A tryptophan in a loop near the N-terminus was the most distinctive residue of the site on this target, a pentapeptide repeat-containing protein from Chloroflexota (possibly just one domain of it). The binder was a 66-residue miniprotein. All structures and binding effects described here came from calculation, and none was measured.

Target: MQVMHIDWFIFNECDLRDLDLSERNLSGAHFIRVEARGAFFIKSQLQDADFSEADLRNTYFVEADLRNANFGGADLRGAIFTRADLRGARFHDCFTDEHTTWQDAKFDDDEREMSPEKDNRRHQEN

Starting binder: MEELYSYIKMLIEKAKKDGSQPNPEVKRDRKTGNFNVSVRSSAGDSKDFELTKEEFDELFDFVEEQ

In silico complex, binder last:
């Protein structure tokens, strides 16, 4: 293994709404409190990225590599994680809804059956 | 773009040497769609570069080639 990547873009509090950042190397990038509704991160490398407290409603993470990413406190309502790699990702205090999609996403084995939700018990009552 | 690339190269070489993370900050101007990239000098002063979307996309390619 060789450290050949520089993980250093900071987008904190940036307005990224509808911006297409697909197929980019954004590993380790900081997206803290970004406004990213409708943004595209399809097939992007986002390992260790920090999305804490971000507005990610209706954001596209299809096939993104999100290993060890931080979504703490993020608004993920309507976000699309189809086939994303979410192993090691953190979802404490995030917001999801029935439109948040996890189809074929990868999770750690001990978390495979749980959706990252603020209130799992409310979502399970149906 | 030559000034920005020279600055980015310097930051990348520093990062390889001491393991630091260069921290260029990106902001978007919604009126123009341009990107402001703020890059901190070793002396602590920041330099701002305004990029079109095409130039911003090229910046990613440049960084990945280093």
């Amino acid at each position: 293994m060789q450290v050949m990547h520089i993980d250093w873009f900071i987008f904190n509090e940036c307005d990224l709404r509808d911006l297409d950042l697909s197929e980019r190397n954004l590993s380790g990038a900081h997206f803290i409190r970004v406004e990213a509704r409708g943004a595209f991160f399809i097939k992007s490398q986002l390992q260790d990225a920090d999305f804490s407290e971000a507005d990610l409603r209706n954001t596209y993470f299809v096939e993104a590599d999100l290993r060890n990413a931080n979504f703490g406190g993020a608004d993920l309502r309507g976000a699309i994680f189809t086939r994303a790699d979410l192993r090691g990702a953190r979802f404490h205090d995030c917001f999801t809804d029935e439109h948040t999609t996890w189809q074929d996403a990868k999770f750690d084995d001990d978390e495979r059956e749980m959706s990252p939700e603020k209130d799992n018990r409310r979502h399970q009552e149906n | 773009m030559e000034e920005l690339y020279s600055y980015i190269k310097m930051l990348i070489e520093k990062a390889k040497k001491d393991g630091s993370q260069p921290n260029p900050e990106v902001k978007r101007d919604r009126k123009t769609g341009n990107f402001n990239v703020s890059v901190r000098s070793s002396a602590g002063d920041s330099k701002d570069f305004e990029l079109t979307k095409e130039e911003f996309d090229e910046l990613f390619d440049f960084v990945e080639e280093q």

The tryptophan, Trp8, began a greasy stretch of the target that continued through Phe9, Ile10 and Phe11. The binder's first strand ran alongside it, with both helices adding contacts, while the second helix also reached the target's Leu19, Leu21, Arg24 and Leu26. A script chose swaps in the binder, and each variant was compared with the baseline, the best design up to that point.

## Variant 1: V26I

Binder Val26, in the first strand, rested on the target's Phe9 and Phe11 and made a backbone hydrogen bond with its Ile10. Predicted affinity rose with isoleucine, and V26I entered the baseline. Ile26 kept the same partners, while binder Phe56 gained contact with target Leu21. Both side chains suit a strand, and the extra carbon may have filled the space beside the rings better in this background.

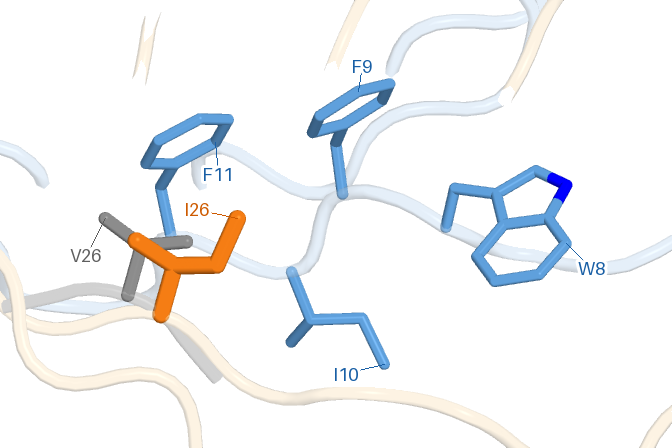
The V26I swap, with the old side chain in gray, the new one in orange, and target Trp8, Phe9, Ile10 and Phe11 in blue. The close-ups each come from a single predicted structure, whose polar contacts are dashed; some don't hold up in repeat predictions, and the text doesn't count them.

## Variant 2: K16A/E25Y

Lys16, in the binder's first helix, only grazed target Met4, while Glu25 in the strand lay against target Ile10. This variant scored far above the baseline, and both swaps were carried forward. Ala16 had no lasting contact, Tyr25 stayed on Ile10, and binder Phe62 picked up target Trp8. An aromatic ring plausibly covered isoleucine better than a charged side chain had, though the two swaps were not separated.

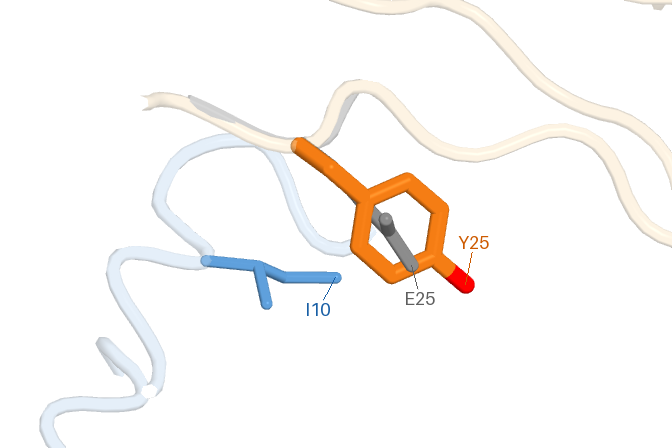
E25Y beside target Ile10.

## Variant 3: P24L/L59G

Binder Pro24 sat against target Trp8, and Leu59 in the second helix against target Phe9. Together the swaps underperformed badly in silico. Leu24 touched both rings and formed backbone hydrogen bonds with target Trp8 and Ile10, but Gly59 lost hold of Phe9. Glycine removes a packing surface and tends to destabilize helices, making it the likelier culprit.

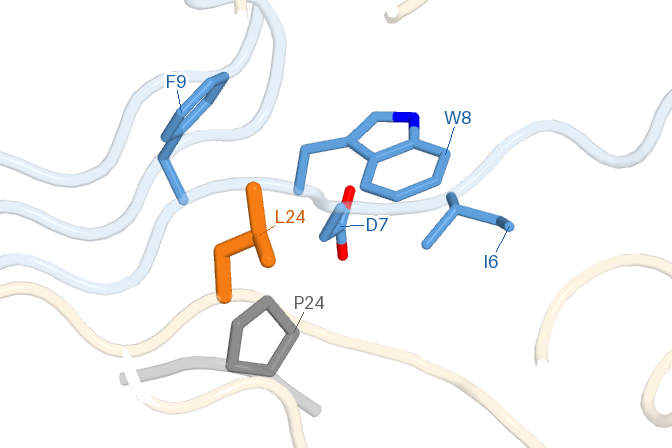
P24L with target Ile6, Asp7, Trp8 and Phe9.

## Variant 4: R30F/F35M

The binder's loop residue Arg30 touched target Asp15 and the like-charged Arg17, and formed a salt bridge with Asp18. Binder Phe35, in the second strand, leaned on target Leu19. The calculation strongly disfavored the pair. Phe30 still met Asp15 but could not pair with a charge, and Met35 made no steady contact. Losing either the salt bridge or the cover on Leu19 could have been responsible.

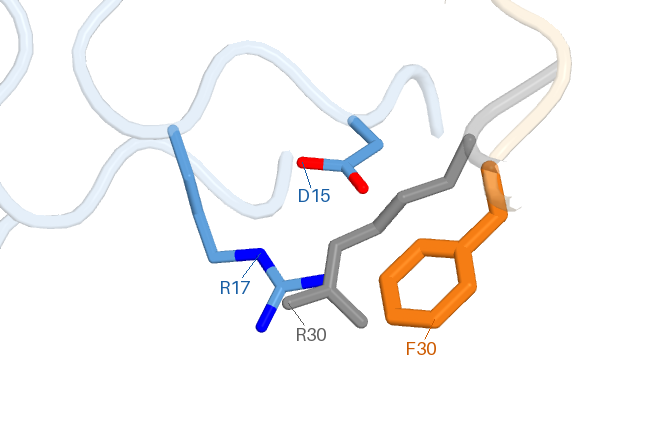
R30F near target Asp15 and Arg17, with the old binder laid onto the new pose.

## Variant 5: K27R/V63A

Binder Lys27 hydrogen-bonded to the backbone of target Asn12, and Val63 in the second helix nestled against target Trp8 and Phe9. Predicted affinity fell sharply. Arg27 preserved the hydrogen bond, whereas Ala63 reached only Phe9. Alanine was probably too small to span both rings, although the arginine may also have contributed.

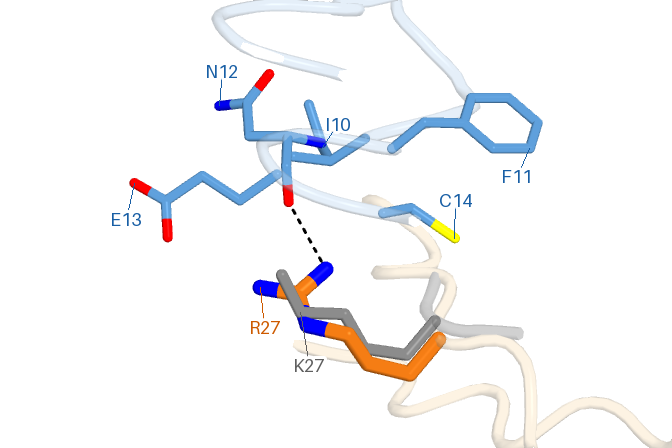
K27R with the target stretch from Ile10 to Cys14.

## Variant 6: R28Y/V63R

Binder Arg28 donated hydrogen bonds to the target backbone at Asp15 and Arg17 and lay across Leu16 and Leu19. Binder Val63 again started on target Trp8 and Phe9. The result scored far below the baseline. Tyr28 kept the leucine contacts but lost the hydrogen bonds. Arg63 stayed on the rings and added hydrogen bonds to target Ser27, which apparently did not offset that loss or the cost of a charge in a greasy patch.

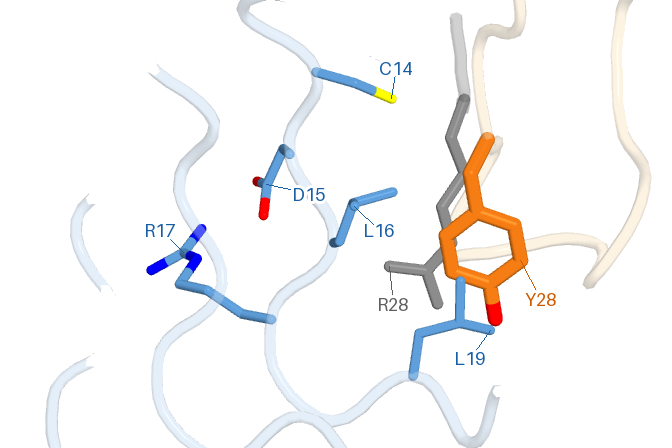
R28Y among target Cys14, Asp15, Leu16, Arg17 and Leu19.

## Variant 7: Y25Q/D57S

Binder Tyr25 covered target Ile10, and Asp57 in the second helix formed a salt bridge with target Arg24. In silico, this variant underperformed by a wide margin. The pose shifted, with Gln25 still on Ile10 and Ser57 hydrogen-bonding to Arg24. A neutral hydroxyl may have been a poor substitute for the carboxylate, but the lost ring and the movement clouded any attribution.

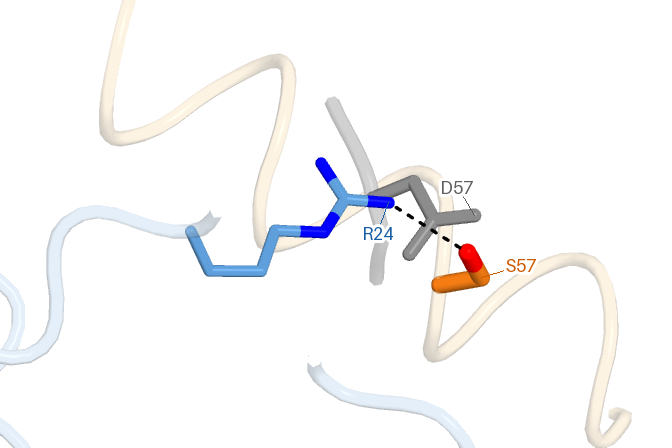
D57S beside target Arg24.

## Variant 8: S20D

Ser20, in a binder loop, just brushed target Met4. Predicted affinity fell with aspartate, which made no steady contact with the target. So small a change in contacts did not explain the result.

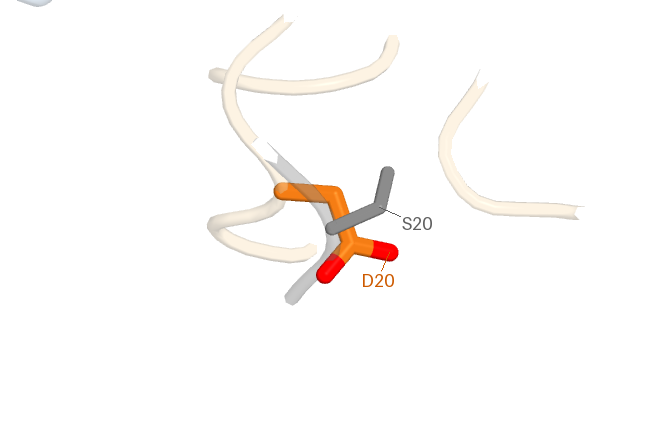
S20D, with no target residue close enough to be drawn.

## Variant 9: R30K/F60L

Binder Arg30 lay by target Asp15 and Arg17 and paired with Asp18, while Phe60 in the second helix touched target Phe9, Arg24 and Leu26. These swaps were heavily disfavored by the calculation. Lys30 found salt bridges with target Asp15 and Glu35, but Leu60 no longer reached Leu26. Since charge pairing survived, suspicion fell mainly on the smaller side chain at position 60.

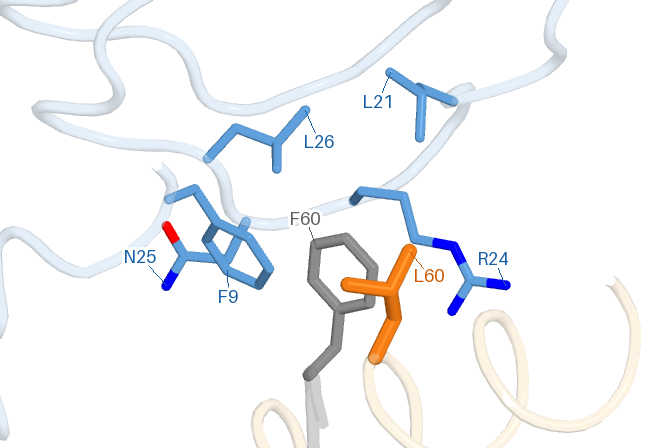
F60L with target Phe9, Leu21, Arg24, Asn25 and Leu26.

## Variant 10: A16V/S20Q

Binder Ala16 had no regular partner, and Ser20 made only glancing contact with target Met4. The variant scored below the baseline. Val16 now pressed on Met4 and Gln20 skimmed it, while binder Asn23 lost its hydrogen bond to the backbone of target Asp7. Valine's weak preference for helices may have outweighed the added contact, or the loop may have preferred serine.

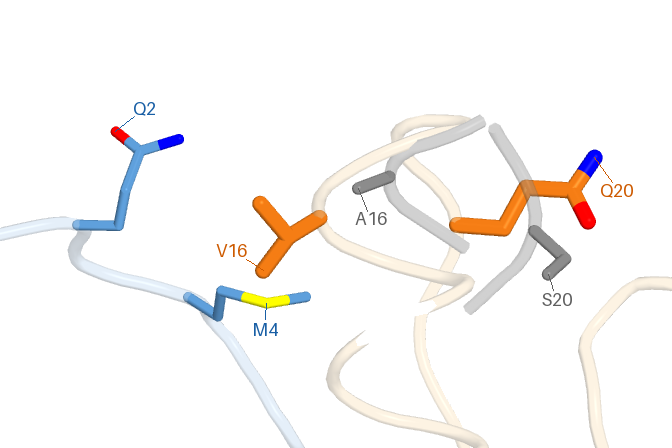
A16V and S20Q near target Gln2 and Met4, with the old binder laid onto the new pose.

## Variant 11: F60H

Here only binder Phe60 changed, the ring that lay among target Phe9, Arg24 and Leu26. Histidine brought a steep fall in predicted affinity. His60 kept Phe9 and hydrogen-bonded to the backbone of target Asn25, but let go of Arg24 and Leu26. This isolated swap suggested that the pocket valued a large nonpolar ring above an added hydrogen bond.

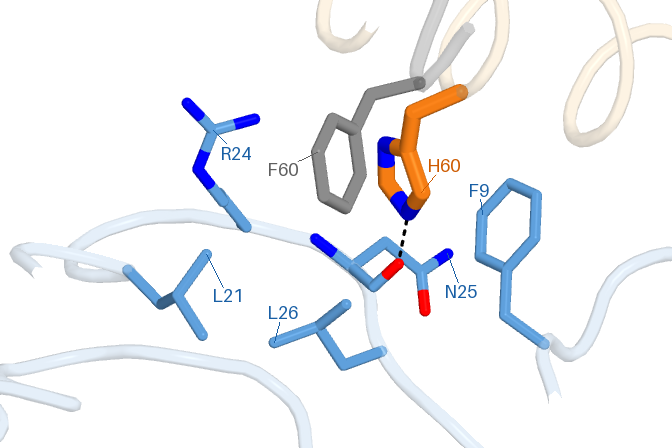
F60H with target Phe9, Leu21, Arg24, Asn25 and Leu26.

## Variant 12: F60N/F62L

Binder Phe60 occupied the same pocket, and nearby Phe62 rested on target Trp8. The double swap scored far below the baseline. No reliable pose emerged, so new contacts could not be assigned. A small polar residue at position 60 was a plausible cause, given the histidine result, though the effect of Leu62 remained unknown.

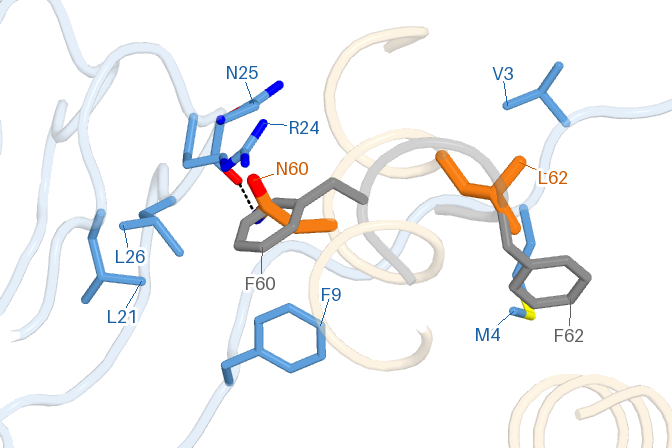
F60N and F62L with target Val3, Met4, Phe9, Leu21, Arg24, Asn25 and Leu26.

## Variant 13: N23S/P24L

Binder Asn23 hydrogen-bonded to the backbone of target Asp7 and touched Ile10, and binder Pro24 lay on target Trp8. This pair outperformed the baseline in silico and was carried forward. Ser23 kept the Asp7 bond, while Leu24 touched Trp8 and Phe9 and made backbone hydrogen bonds with Trp8 and Ile10. Unlike proline, leucine has a backbone NH to donate, which likely improved strand pairing. Serine's share was unresolved, but the result pointed further toward L59G as the problem in variant 3.

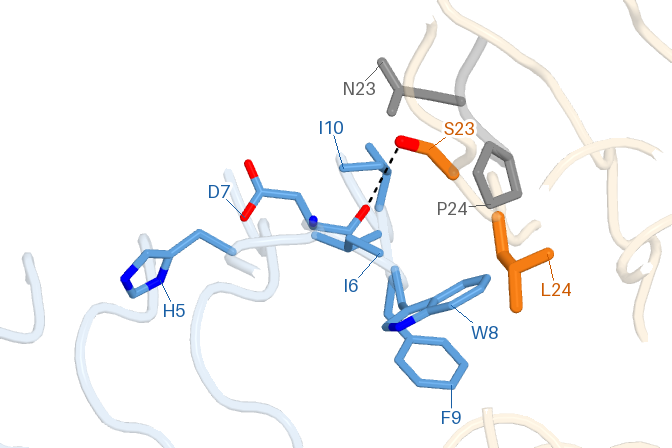
N23S and P24L along the target stretch from His5 to Ile10.

## Variant 14: I26V

Binder Ile26 contacted target Phe9 and Phe11 and bonded to the backbone of Ile10. Returning to valine left predicted affinity essentially unchanged, and the baseline kept isoleucine. Val26 retained Phe11 and the backbone bond but lost Phe9. With binder Leu24 now also covering Phe9, the extra carbon may have mattered less than in variant 1.

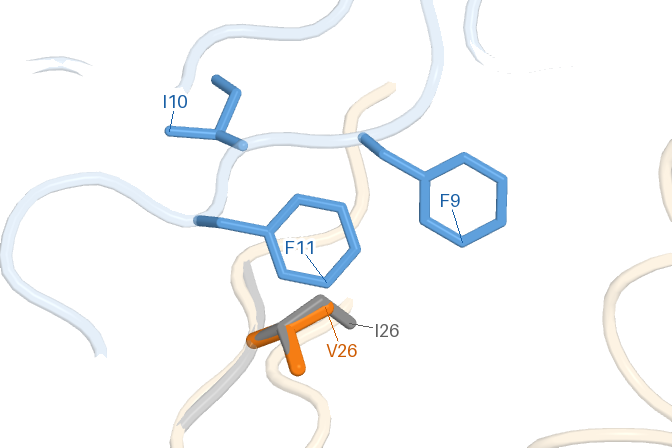
I26V with target Phe9, Ile10 and Phe11.

## Variant 15: I12V

Ile12, in the binder's first helix, leaned against target Trp8. The valine variant scored about level with the baseline and was not adopted. Val12 still reached Trp8, so the slightly smaller hydrophobic side chain appeared sufficient.

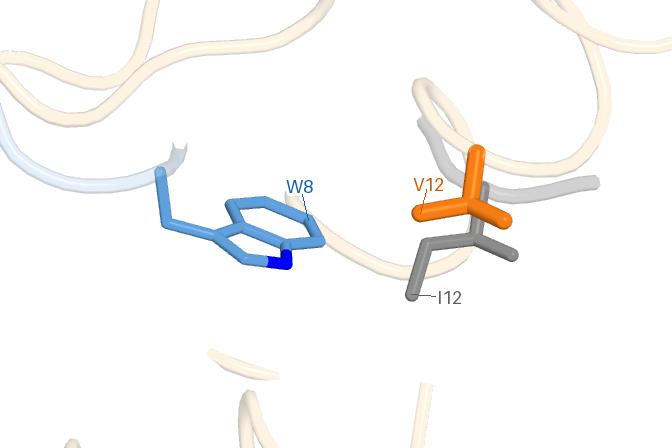
I12V beside target Trp8.

## Variant 16: Y25F/F35V

Binder Tyr25 lay over target Ile10, and binder Phe35 over target Leu19. The calculation disfavored this combination. Phe25 maintained its contact, but Val35 fell out of touch with the target. As with methionine in variant 4, losing the ring on Leu19 was a reasonable explanation, although the missing tyrosine hydroxyl could not be ruled out.

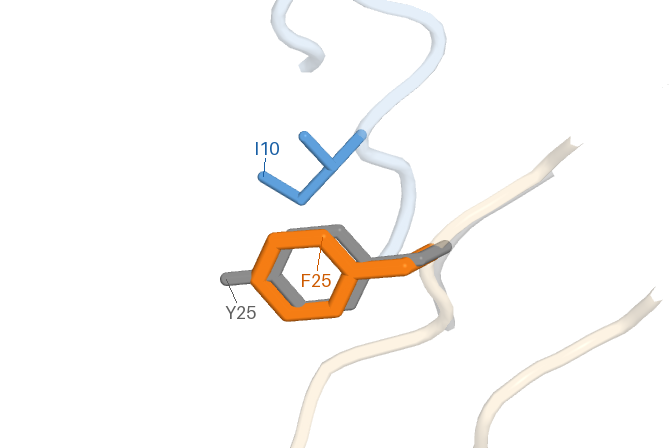
Y25F beside target Ile10.

## Variant 17: I26E

Binder Ile26 sat against target Phe9 and Phe11, with its backbone bonded to Ile10. With glutamate there, predicted affinity fell a long way. Glu26 kept those contacts and even added a hydrogen bond to the Ile10 backbone. The likely cost was stripping water from a carboxylate to place it among aromatic rings, a penalty that neither valine nor isoleucine paid.

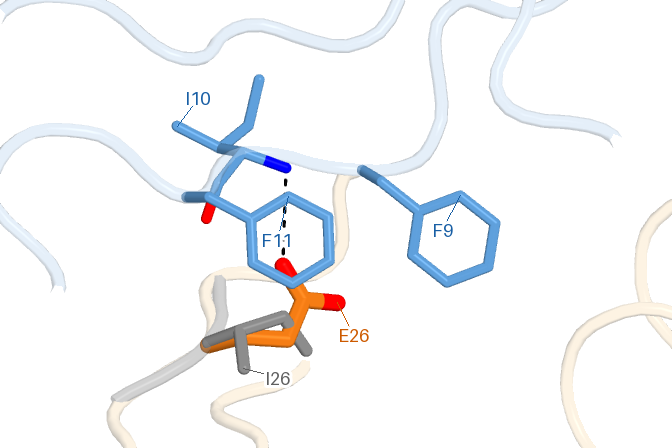
I26E with target Phe9, Ile10 and Phe11.

## Variant 18: F60Y/Q66R

Binder Phe60 now touched target Phe9, Leu21, Arg24 and Leu26, while the terminal Gln66 made only faint contact with target Gln2 and Trp8. This variant underperformed in silico. Tyr60 hydrogen-bonded to the backbone of target Asn25 but lost both leucines, and Arg66 had no steady partner. Much as with histidine, a polar group may have drawn the ring away from its nonpolar neighbors, though Q66R was not tested alone.

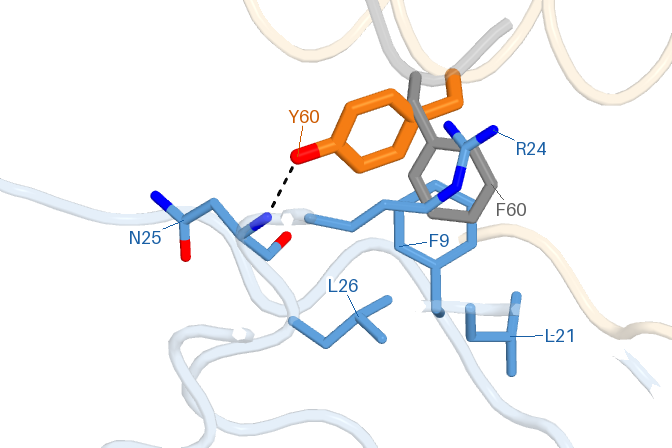
F60Y with target Phe9, Leu21, Arg24, Asn25 and Leu26.

## The best design and what the target wanted

Variant 13 was the best overall, carrying K16A/N23S/P24L/E25Y/V26I. It scored far above the starting binder, and its interface was predicted with confidence.

Final binder: MEELYSYIKMLIEKAAKDGSQPSLYIKRDRKTGNFNVSVRSSAGDSKDFELTKEEFDELFDFVEEQ

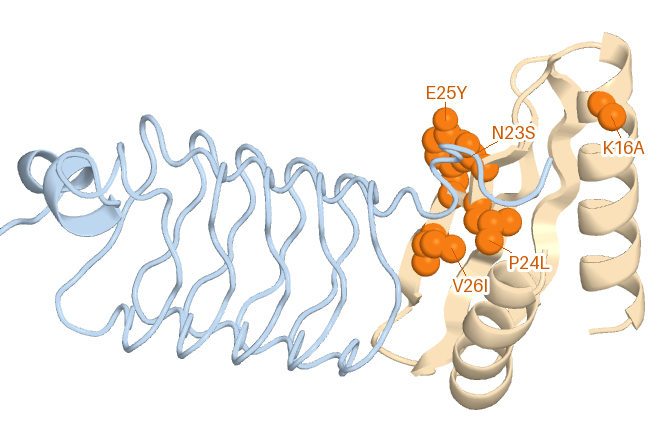
The whole final complex, with the target in pale blue, the binder in pale orange, and side chains that differ from the start as orange spheres.

The predictions favored a binder strand that paired with the target backbone at Trp8 and Ile10 and covered the nearby side chains with nonpolar surface. On the binder, that meant leucine at 24 alongside Ser23, an aromatic ring at 25, and isoleucine or valine at 26. Around target Trp8 and Phe9, the preferred designs had isoleucine or valine at 12 and retained Leu59 and Val63. Binder position 60 did best as phenylalanine, spanning target Phe9, Leu21, Arg24 and Leu26.

At the edges, the calculations favored keeping binder Phe35 on target Leu19, Arg28 on the backbone at Asp15 and Arg17, Arg30 near the target's aspartates, and Asp57 opposite target Arg24. That evidence was less direct, because those residues were only changed in paired swaps.

The clearest things to avoid, by these predictions, were a negative charge at binder position 26 or 20 and a polar ring at 60. Shrinking the hydrophobic residues of the second helix also accompanied large computed losses. New hydrogen bonds repeatedly failed to rescue variants that disturbed the nonpolar packing.